# Sequence changes at the interface between a nanobody and a Nif11-like leader peptide

The target was a Nif11-like leader peptide family natural product from Acidobacteriota, or possibly one domain of it, with the sequence: MSQRSVEILIGRLMTDEQFRDQFVGDRLQAIEGFLQSGYELTETEIAALRQTSTALWAEAAEQLDPRLRKASFTR

The starting binder was a nanobody (VHH) with the sequence: QVQLQESGGGLVQAGGSLRLSCAASGRDTNFNEMGWYRQAPGKERELVATISSSGYTYYADSVRGRFTIARDNAKNTVYLQMNSLNPEDTAVYYCNARREDRSTLLLYDYWGQGTQVTVSS

Structure prediction before any mutation:
């Protein structure tokens, strides 16, 4: 079930700006809150999530939601 | 520039305790996390424990219940209390401080030089 949990968390990072802001503000708090919601993550999965810059998720979110990309309004 | 200085390593008997300290100096004091990694001979470096600026902690399963991380934000210092040590805890322990740049959202890691912890049987 941890693979599905990782997919859910990554999906939130890409689509939910409030969750991304929490992740930037205190990554450990955000991960703990996610686990307390009933999801499971392994040590390896937590390490990977901790090592990835939030810039990756913010960039991906801009690709998925054109309203957040200023450059897309000019094409 | 950020500098991290570890202290408190050494040789200890199995079952014993050690307390590691790491003081950060420099002009950027808003680290998102401070913590400890370790690397034993022939193994990859692994996270041991980390603590956020708000006091949230994470421990590797192998040390949970035996090690306690604490942080003194006024001194920019992180501590690792290591109890019930066993020979498998033998490693070089590295202090880590982590900052996420609010404008670029990039992670920056800072590392100490490491301190040896040796647990004899």
């Amino acid at each position: 079930m941890s693979q599905r949990s990782v997919e859910i968390l990554i999906g939130r990072l890409m689509t939910d700006e409030q969750f991304r802001d929490q992740f930037v503000g205190d990554r450990l708090q955000a991960i703990e809150g996610f686990l307390q919601s009933g999801y499971e993550l392994t040590e390896t999965e937590i390490a990977a999530l901790r090592q990835t810059s939030t810039a990756l998720w913010a960039e991906a979110a801009e690709q998925l939601d054109p309203r957040l990309r200023k450059a897309s309004f000019t094409r | 520039q950020v500098q991290l200085q570890e202290s408190g390593g050494g040789l200890v008997q199995a079952g014993g305790s050690l307390r590691l300290s790491c003081a950060a100096s420099g002009r950027d004091t808003n680290f998102n996390e401070m913590g400890w990694y370790r690397q034993a001979p022939g193994k990859e470096r692994e996270l041991v424990a980390t603590i956020s600026s708000s006091g949230y902690t994470y421990y590797a399963d192998s040390v949970r219940g035996r090690f306690t991380i604490a942080r003194d934000n006024a001194k920019n210092t992180v501590y690792l209390q290591m109890n019930s040590l066993n020979p498998e805890d033998t490693a070089v322990y590295y202090c880590n401080a982590r900052r996420e740049d609010r404008s670029t959202l990039l992670l920056y890691d800072y590392w100490g030089q490491g301190t040896q912890v040796t647990v004899s049987s």

Residues are numbered sequentially along each chain, not by an antibody scheme. All structures and outcomes below were computed, and although plausible they have not been tested by experiment.

The site was largely helical. One stretch of the target presented D26, R27, L28, Q29 and E32, another presented E43, I46, A47, R50 and Q51, and a short loop through S53 led to T54, A55, L56 and E59. The binder's CDR2 lay mainly against target L28 and its neighbors, CDR1 reached target R50, and CDR3 extended toward target A55. The starting design served as the first running best.

## 1. E100R/L107H

Binder E100 formed a salt bridge with target R27 and a hydrogen bond with T54, while binder L107 rested on target R27, Q51 and S53. The variant was far inferior by the score and was discarded. It could not be placed reliably on the target. Reversing a charge beside target R27 probably introduced repulsion, although the histidine may also have contributed.

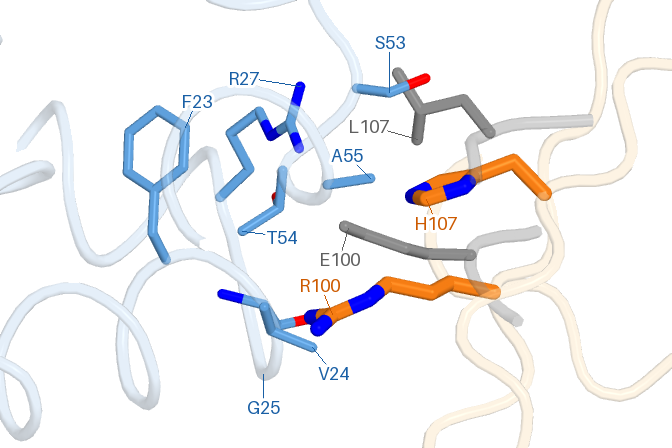
E100R/L107H overlaid on the earlier pose near target R27, S53 and T54, with old side chains gray, new ones orange and target residues blue. Each close-up shows one of several predicted models, with close polar atoms joined by dashes; the discussion ignores those that don't recur across predictions.

## 2. S52A/L107P

Binder S52 hydrogen-bonded to target D26, and the backbone of binder L107 to target S53. The calculation strongly disfavored the pair, and no dependable binding geometry emerged. Alanine lacks a hydroxyl and proline lacks a backbone amide hydrogen, so either change could have removed a polar anchor.

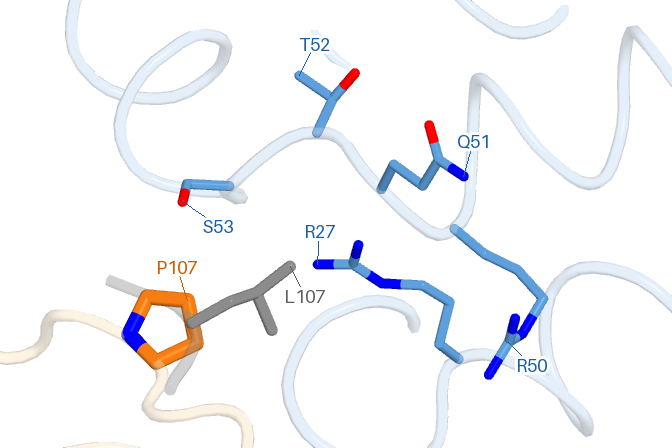
L107P overlaid on the earlier pose near target R27, Q51 and S53.

## 3. T57I/Y58F/L106V

Binder Y58 lay against target I46, whereas binder T57 and L106 only grazed the surface. The changes were computed to be roughly neutral, and the starting design was kept. F58 touched target E43 and I46, and the other two positions remained peripheral, suggesting that the tyrosine hydroxyl was dispensable.

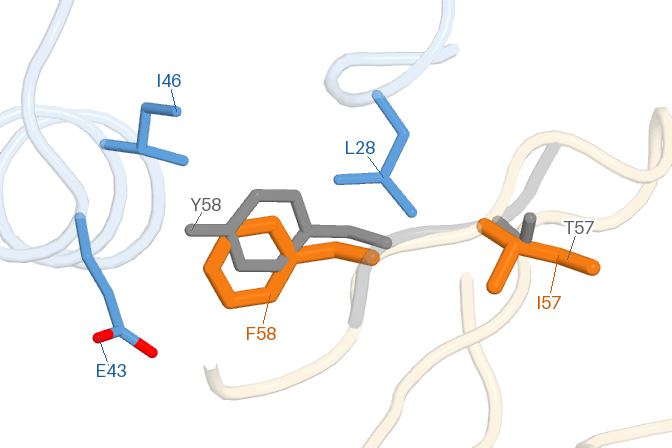
T57I/Y58F with target L28, E43 and I46.

## 4. T50P/R98L

Binder T50 touched target L28. Binder R98 hydrogen-bonded to the backbone of target R50, but sat close to the positive charges of both R27 and R50. This variant was predicted to stabilize the complex and became the running best.

Binder P50 contacted target L28 and R50, and binder L98 also lay against R50, although the hydrogen bond from binder S54 to target D26 disappeared. Removing an arginine from a positive patch was a plausible source of the gain, but its effect could not be separated from that of the proline.

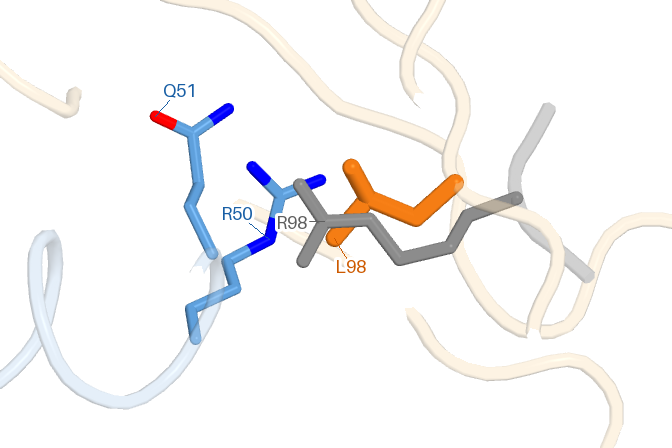
R98L with target R50 and Q51.

## 5. E33M/P50V

Binder E33 made a salt bridge with target R50, and binder P50 touched target L28 and R50. Replacing them proved inferior by the score. M33 preserved the packing against target R27, L28 and R50 but offered no charge, and V50 reached only L28. Weaker engagement of target R50 probably outweighed the restored hydrogen bond from binder S54.

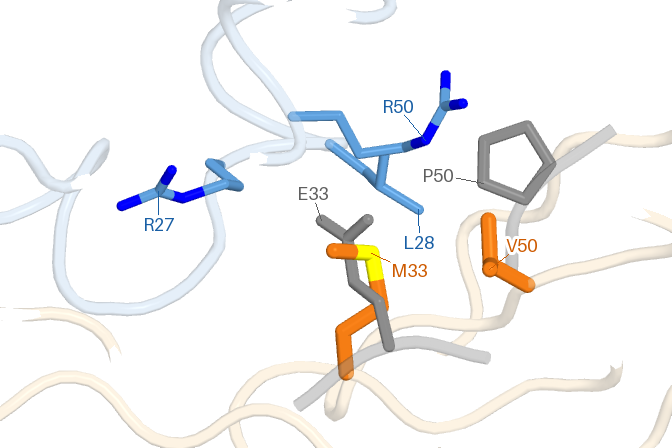
E33M/P50V with target R27, L28 and R50.

## 6. Y58K/N96R

Binder Y58 contacted target I46, and binder N96 hydrogen-bonded to target R50. The changes were computed to be highly unfavorable. The binder's placement became uncertain, perhaps because an arginine at position 96 would repel the residue that asparagine had bonded to.

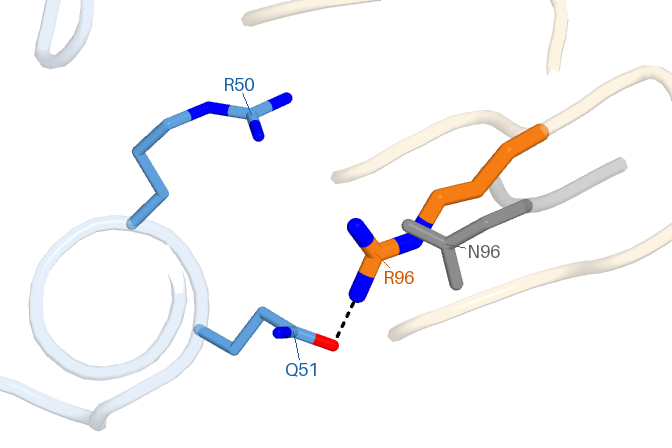
N96R with target R50 and Q51.

## 7. Y56T/L105V/L107Y

Binder Y56 covered target L28 and hydrogen-bonded to Q29, while binder L105 and L107 made backbone hydrogen bonds to target A55 and S53, respectively. The calculation disfavored the combination. T56 bonded instead to target D26, V105 touched target A55 and L56, and Y107 bonded to the backbone of target Q51. These contacts apparently did not compensate for the original hydrogen bonds, which were lost at each changed position.

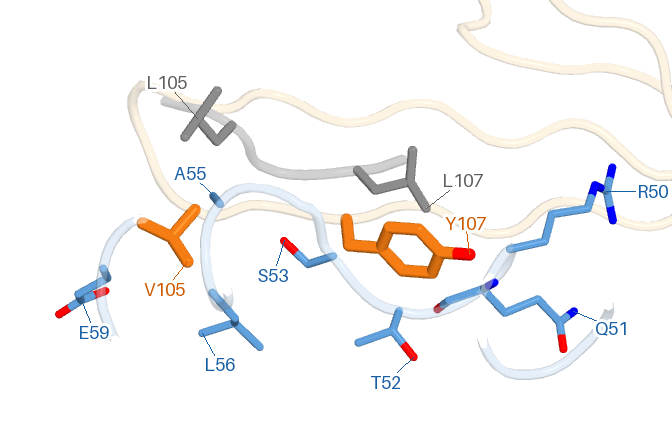
L105V/L107Y with target Q51, S53, A55 and L56.

## 8. L98D/T104S

Binder L98 leaned on target R50, and binder T104 only brushed target A55. The variant was superior by the score, and both changes were carried forward.

D98 formed salt bridges with target R27 and R50, while S104 made no persistent contact. Target R27 also gained a salt bridge with binder E33 and lost one with binder E100. The contacts pointed to charge complementarity as the likely benefit, although the aspartate was not tested alone.

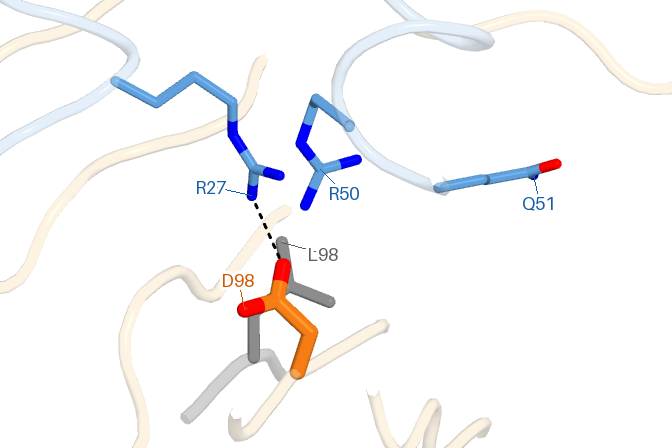
L98D with target R27, R50 and Q51.

## 9. S52N/D98S

Binder S52 hydrogen-bonded to target D26 beside L28, and binder D98 bridged target R27 and R50. This step was predicted to destabilize the complex severely, and it yielded no trustworthy arrangement of the chains. Serine could not supply the salt bridges, and asparagine may have been too large for position 52.

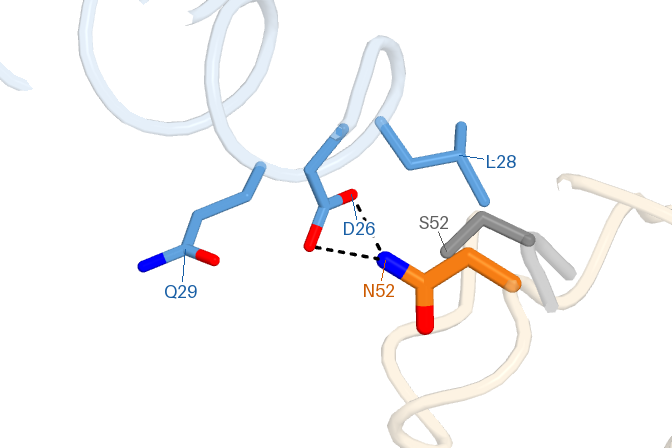
S52N with target D26, L28 and Q29.

## 10. E33I/S52N/D109G

Binder E33 paired with target R27 and R50, binder S52 bonded to target D26, and binder D109 had no lasting contact. The result was far inferior by the score, with the interface left undefined. Loss of the charge at position 33 was a likely cause, but S52N, shared with the previous step, was also suspect.

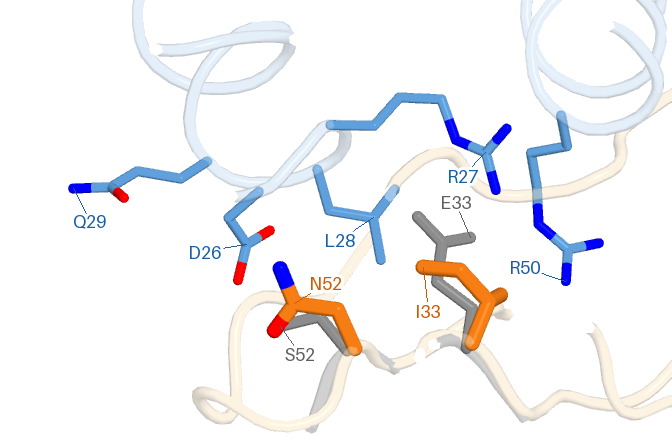
E33I/S52N overlaid on the earlier pose near target D26, R27, L28 and R50.

## 11. Y56D/R102L

Binder Y56 lay across target D26, L28 and Q29, whereas binder R102 scarcely reached target V24. The calculation strongly disfavored the variant and could not settle on its position. Aspartate would remove the aromatic cover from target L28 and bring a negative charge near D26, either of which could have been costly.

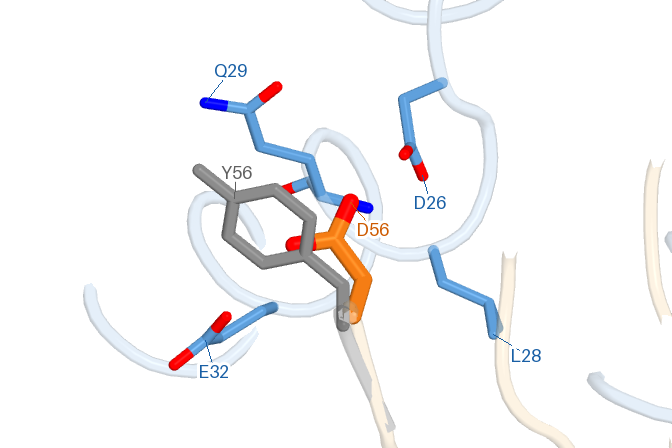
Y56D overlaid on the earlier pose near target D26, L28, Q29 and E32.

## 12. E33Q/Y56W

Binder E33 engaged target R27 and R50, and binder Y56 hydrogen-bonded to target Q29. The pair was computed to be very unfavorable, leaving no reliable contacts to inspect. Glutamine keeps the shape of glutamate without its charge, and tryptophan is bulkier than tyrosine and lacks its hydroxyl. Resemblance was apparently insufficient at one or both positions.

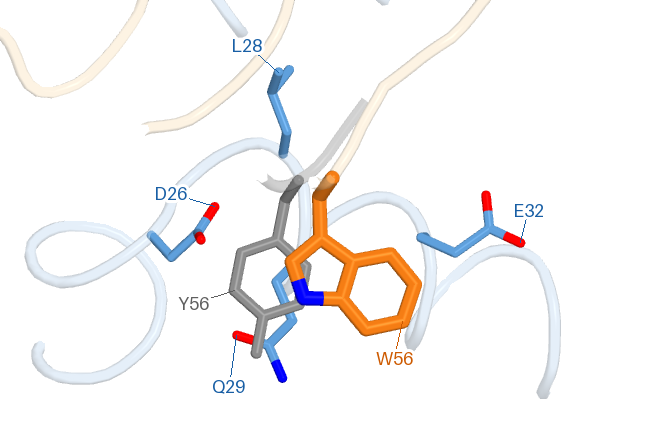
Y56W with target D26, L28, Q29 and E32.

## 13. D98E/L105N/L107Y

Binder D98 paired with target R27 and R50. Binder L105 touched target A55, L56 and E59 and bonded through its backbone to S53, while binder L107 touched target Q51 and S53. Together the changes were predicted to destabilize the complex.

E98 retained both salt bridges and Y107 bonded to the backbone of target R50, but N105 contacted only target A55. The reduced contact at position 105 may explain the loss, though L107Y had also appeared in the disfavored step 7.

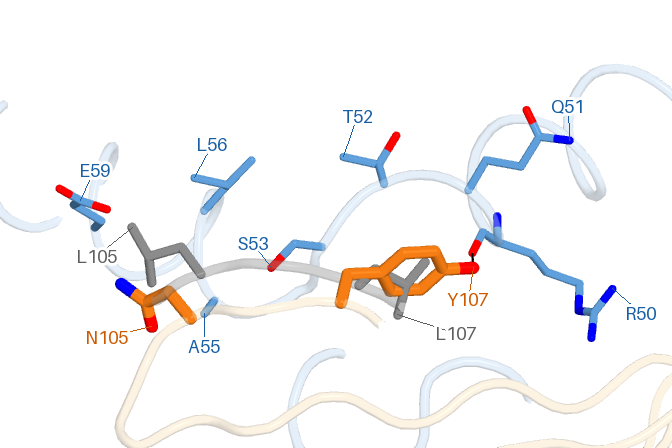
L105N/L107Y with target R50, S53, A55 and E59.

## 14. E33R/Y56F/Y58D

Binder E33 bridged target R27 and R50, binder Y56 bonded to target Q29, and binder Y58 rested on target E43 and I46. By the score, the variant was far inferior to the running best. No credible complex emerged, plausibly because R33 would face the target's arginines and D58 its E43, while F56 lacked a hydrogen-bonding group.

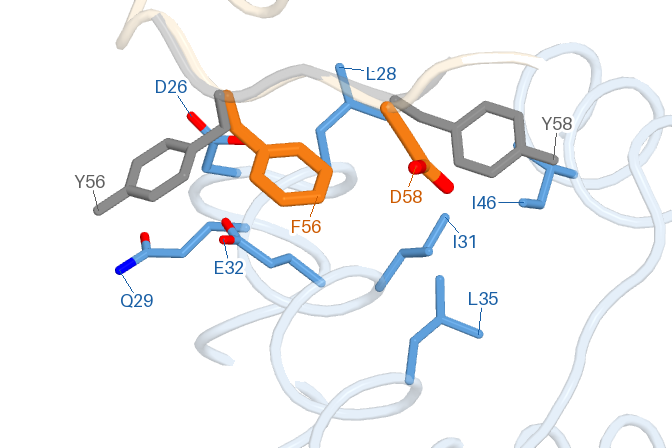
Y56F/Y58D overlaid on the earlier pose near target L28, Q29, E32 and I46.

## 15. E33W/S52H

Binder E33 and S52 both touched target L28, the first also pairing with target R27 and R50 and the second with D26. The calculation heavily disfavored their replacement, and the binding mode was unresolved. The large rings probably crowded this region as well as disrupting its polar contacts.

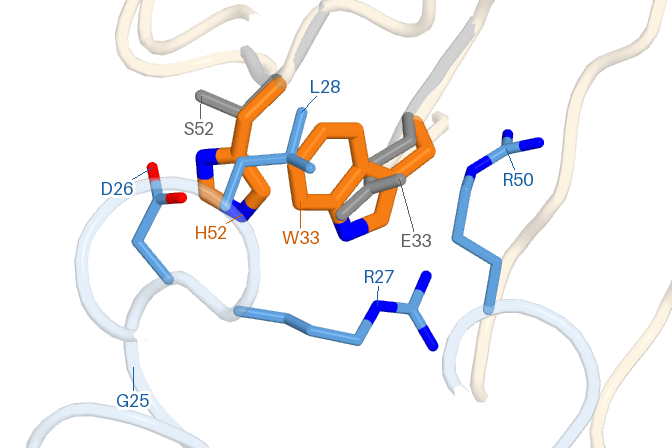
E33W/S52H overlaid on the earlier pose near target D26, R27, L28 and R50.

## 16. Y58N/N96R

Binder Y58 touched target E43 and I46, and binder N96 bonded to target R50. A large destabilization of the complex was predicted, again without a well-defined interface. N96R had now fared badly alongside two different residues at position 58, which supported, without proving, repulsion from target R50.

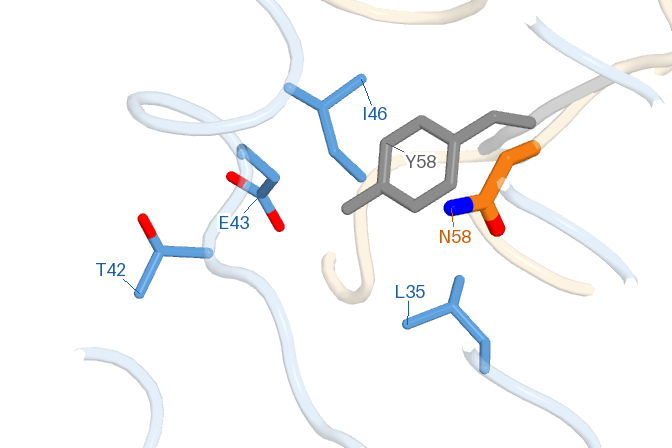
Y58N overlaid on the earlier pose near target L35, E43 and I46.

## 17. P50F/L105Q

Binder P50 sat against target L28 and R50, and binder L105 against target A55, L56 and E59. The step was computed to be unfavorable. Q105 made backbone hydrogen bonds with target T54 and A55, but F50 no longer touched target L28, and binder E33 lost its salt bridge to target R27. The larger ring may have displaced the center of the interface.

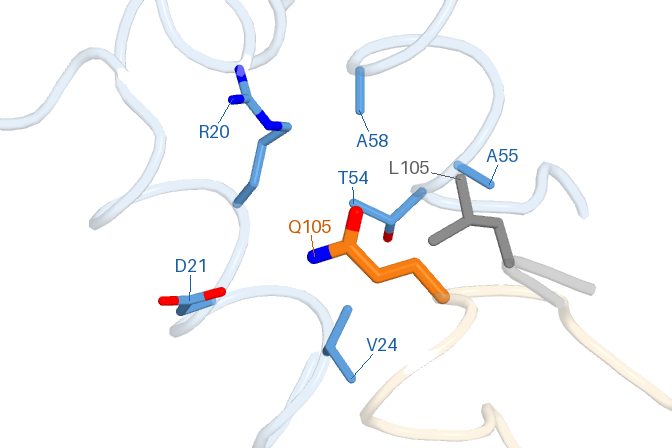
L105Q near target V24, T54 and A55, with the old binder overlaid on the new pose.

## 18. S54K/Y58V/R102P

Binder S54 and R102 made only marginal contact with target D26 and V24, respectively, while binder Y58 lay on target E43 and I46. The calculation favored this variant, which became the running best.

K54 packed against target D26, V58 touched target E32 and I46, and P102 stayed peripheral. Binder Y37 gained contact with target A47, while binder L107 lost target Q51. Lysine may have suited the acidic D26, although no salt bridge appeared, and proline may have stiffened CDR3. No single change could be credited.

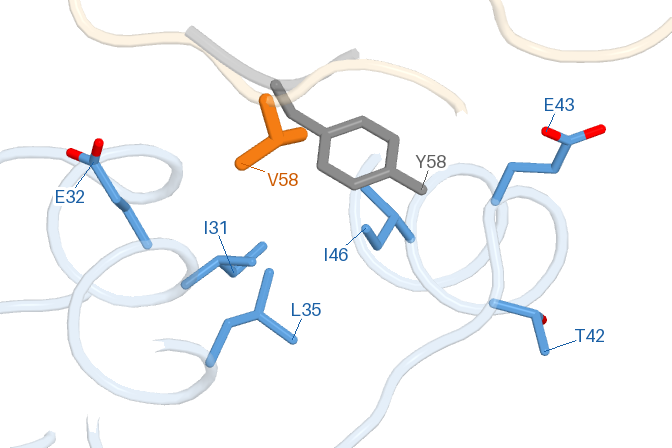
Y58V with target E32, L35, E43 and I46.

## 19. T57A/D98L

Binder T57 skimmed target L28 and E32, and binder D98 held salt bridges to target R27 and R50. The variant was about equal by the score and was not adopted. A57 remained marginal, L98 lay against target R50, and binder E100 recovered its salt bridge with target R27. That exchange may have offset the lost charge, suggesting that an acid at position 98 was not essential in this background.

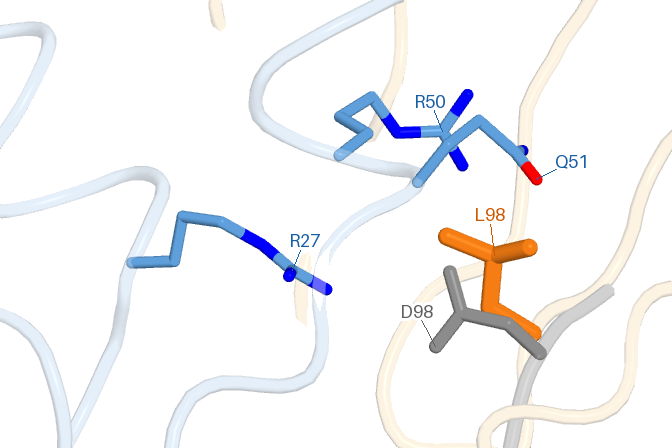
D98L with target R27, R50 and Q51.

## The final design and the preferences of the site

The best design came from step 18 and carried T50P/S54K/Y58V/R98D/R102P/T104S. It was far superior to the start by the score, and its interface was predicted with confidence.

Its sequence was: QVQLQESGGGLVQAGGSLRLSCAASGRDTNFNEMGWYRQAPGKERELVAPISSKGYTVYADSVRGRFTIARDNAKNTVYLQMNSLNPEDTAVYYCNADREDPSSLLLYDYWGQGTQVTVSS

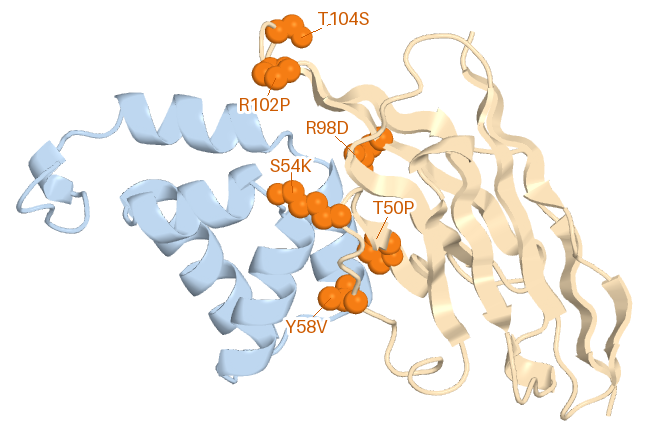
The whole final complex, with the target pale blue, the binder pale orange and side chains that differ from the start as orange spheres.

Above all, the predictions favored a binder that complemented target R27 and R50. Binder E33 and D98 formed salt bridges with both, and binder Y37 and N96 hydrogen-bonded to R50. Every variant that replaced E33 was disfavored, though each carried other changes. Position 98 was more tolerant, accepting aspartate or, with binder E100 paired to target R27, leucine.

Around target D26, L28 and Q29, the predictions favored a compact proline at binder position 50, a small hydrogen-bonding serine at 52 and tyrosine at 56, with lysine accommodated at 54. Binder position 58 accepted tyrosine, phenylalanine or valine, each offering nonpolar surface to target I46. Along target S53 to E59, designs with leucines at binder positions 105 and 107 were preferred over the alternatives tried.

The features to avoid, as inferred from combined changes, were arginine at binder positions 33, 96, 98 or 100, aspartate at 56 or 58 near the target's acidic residues, and larger side chains at 50 or 52.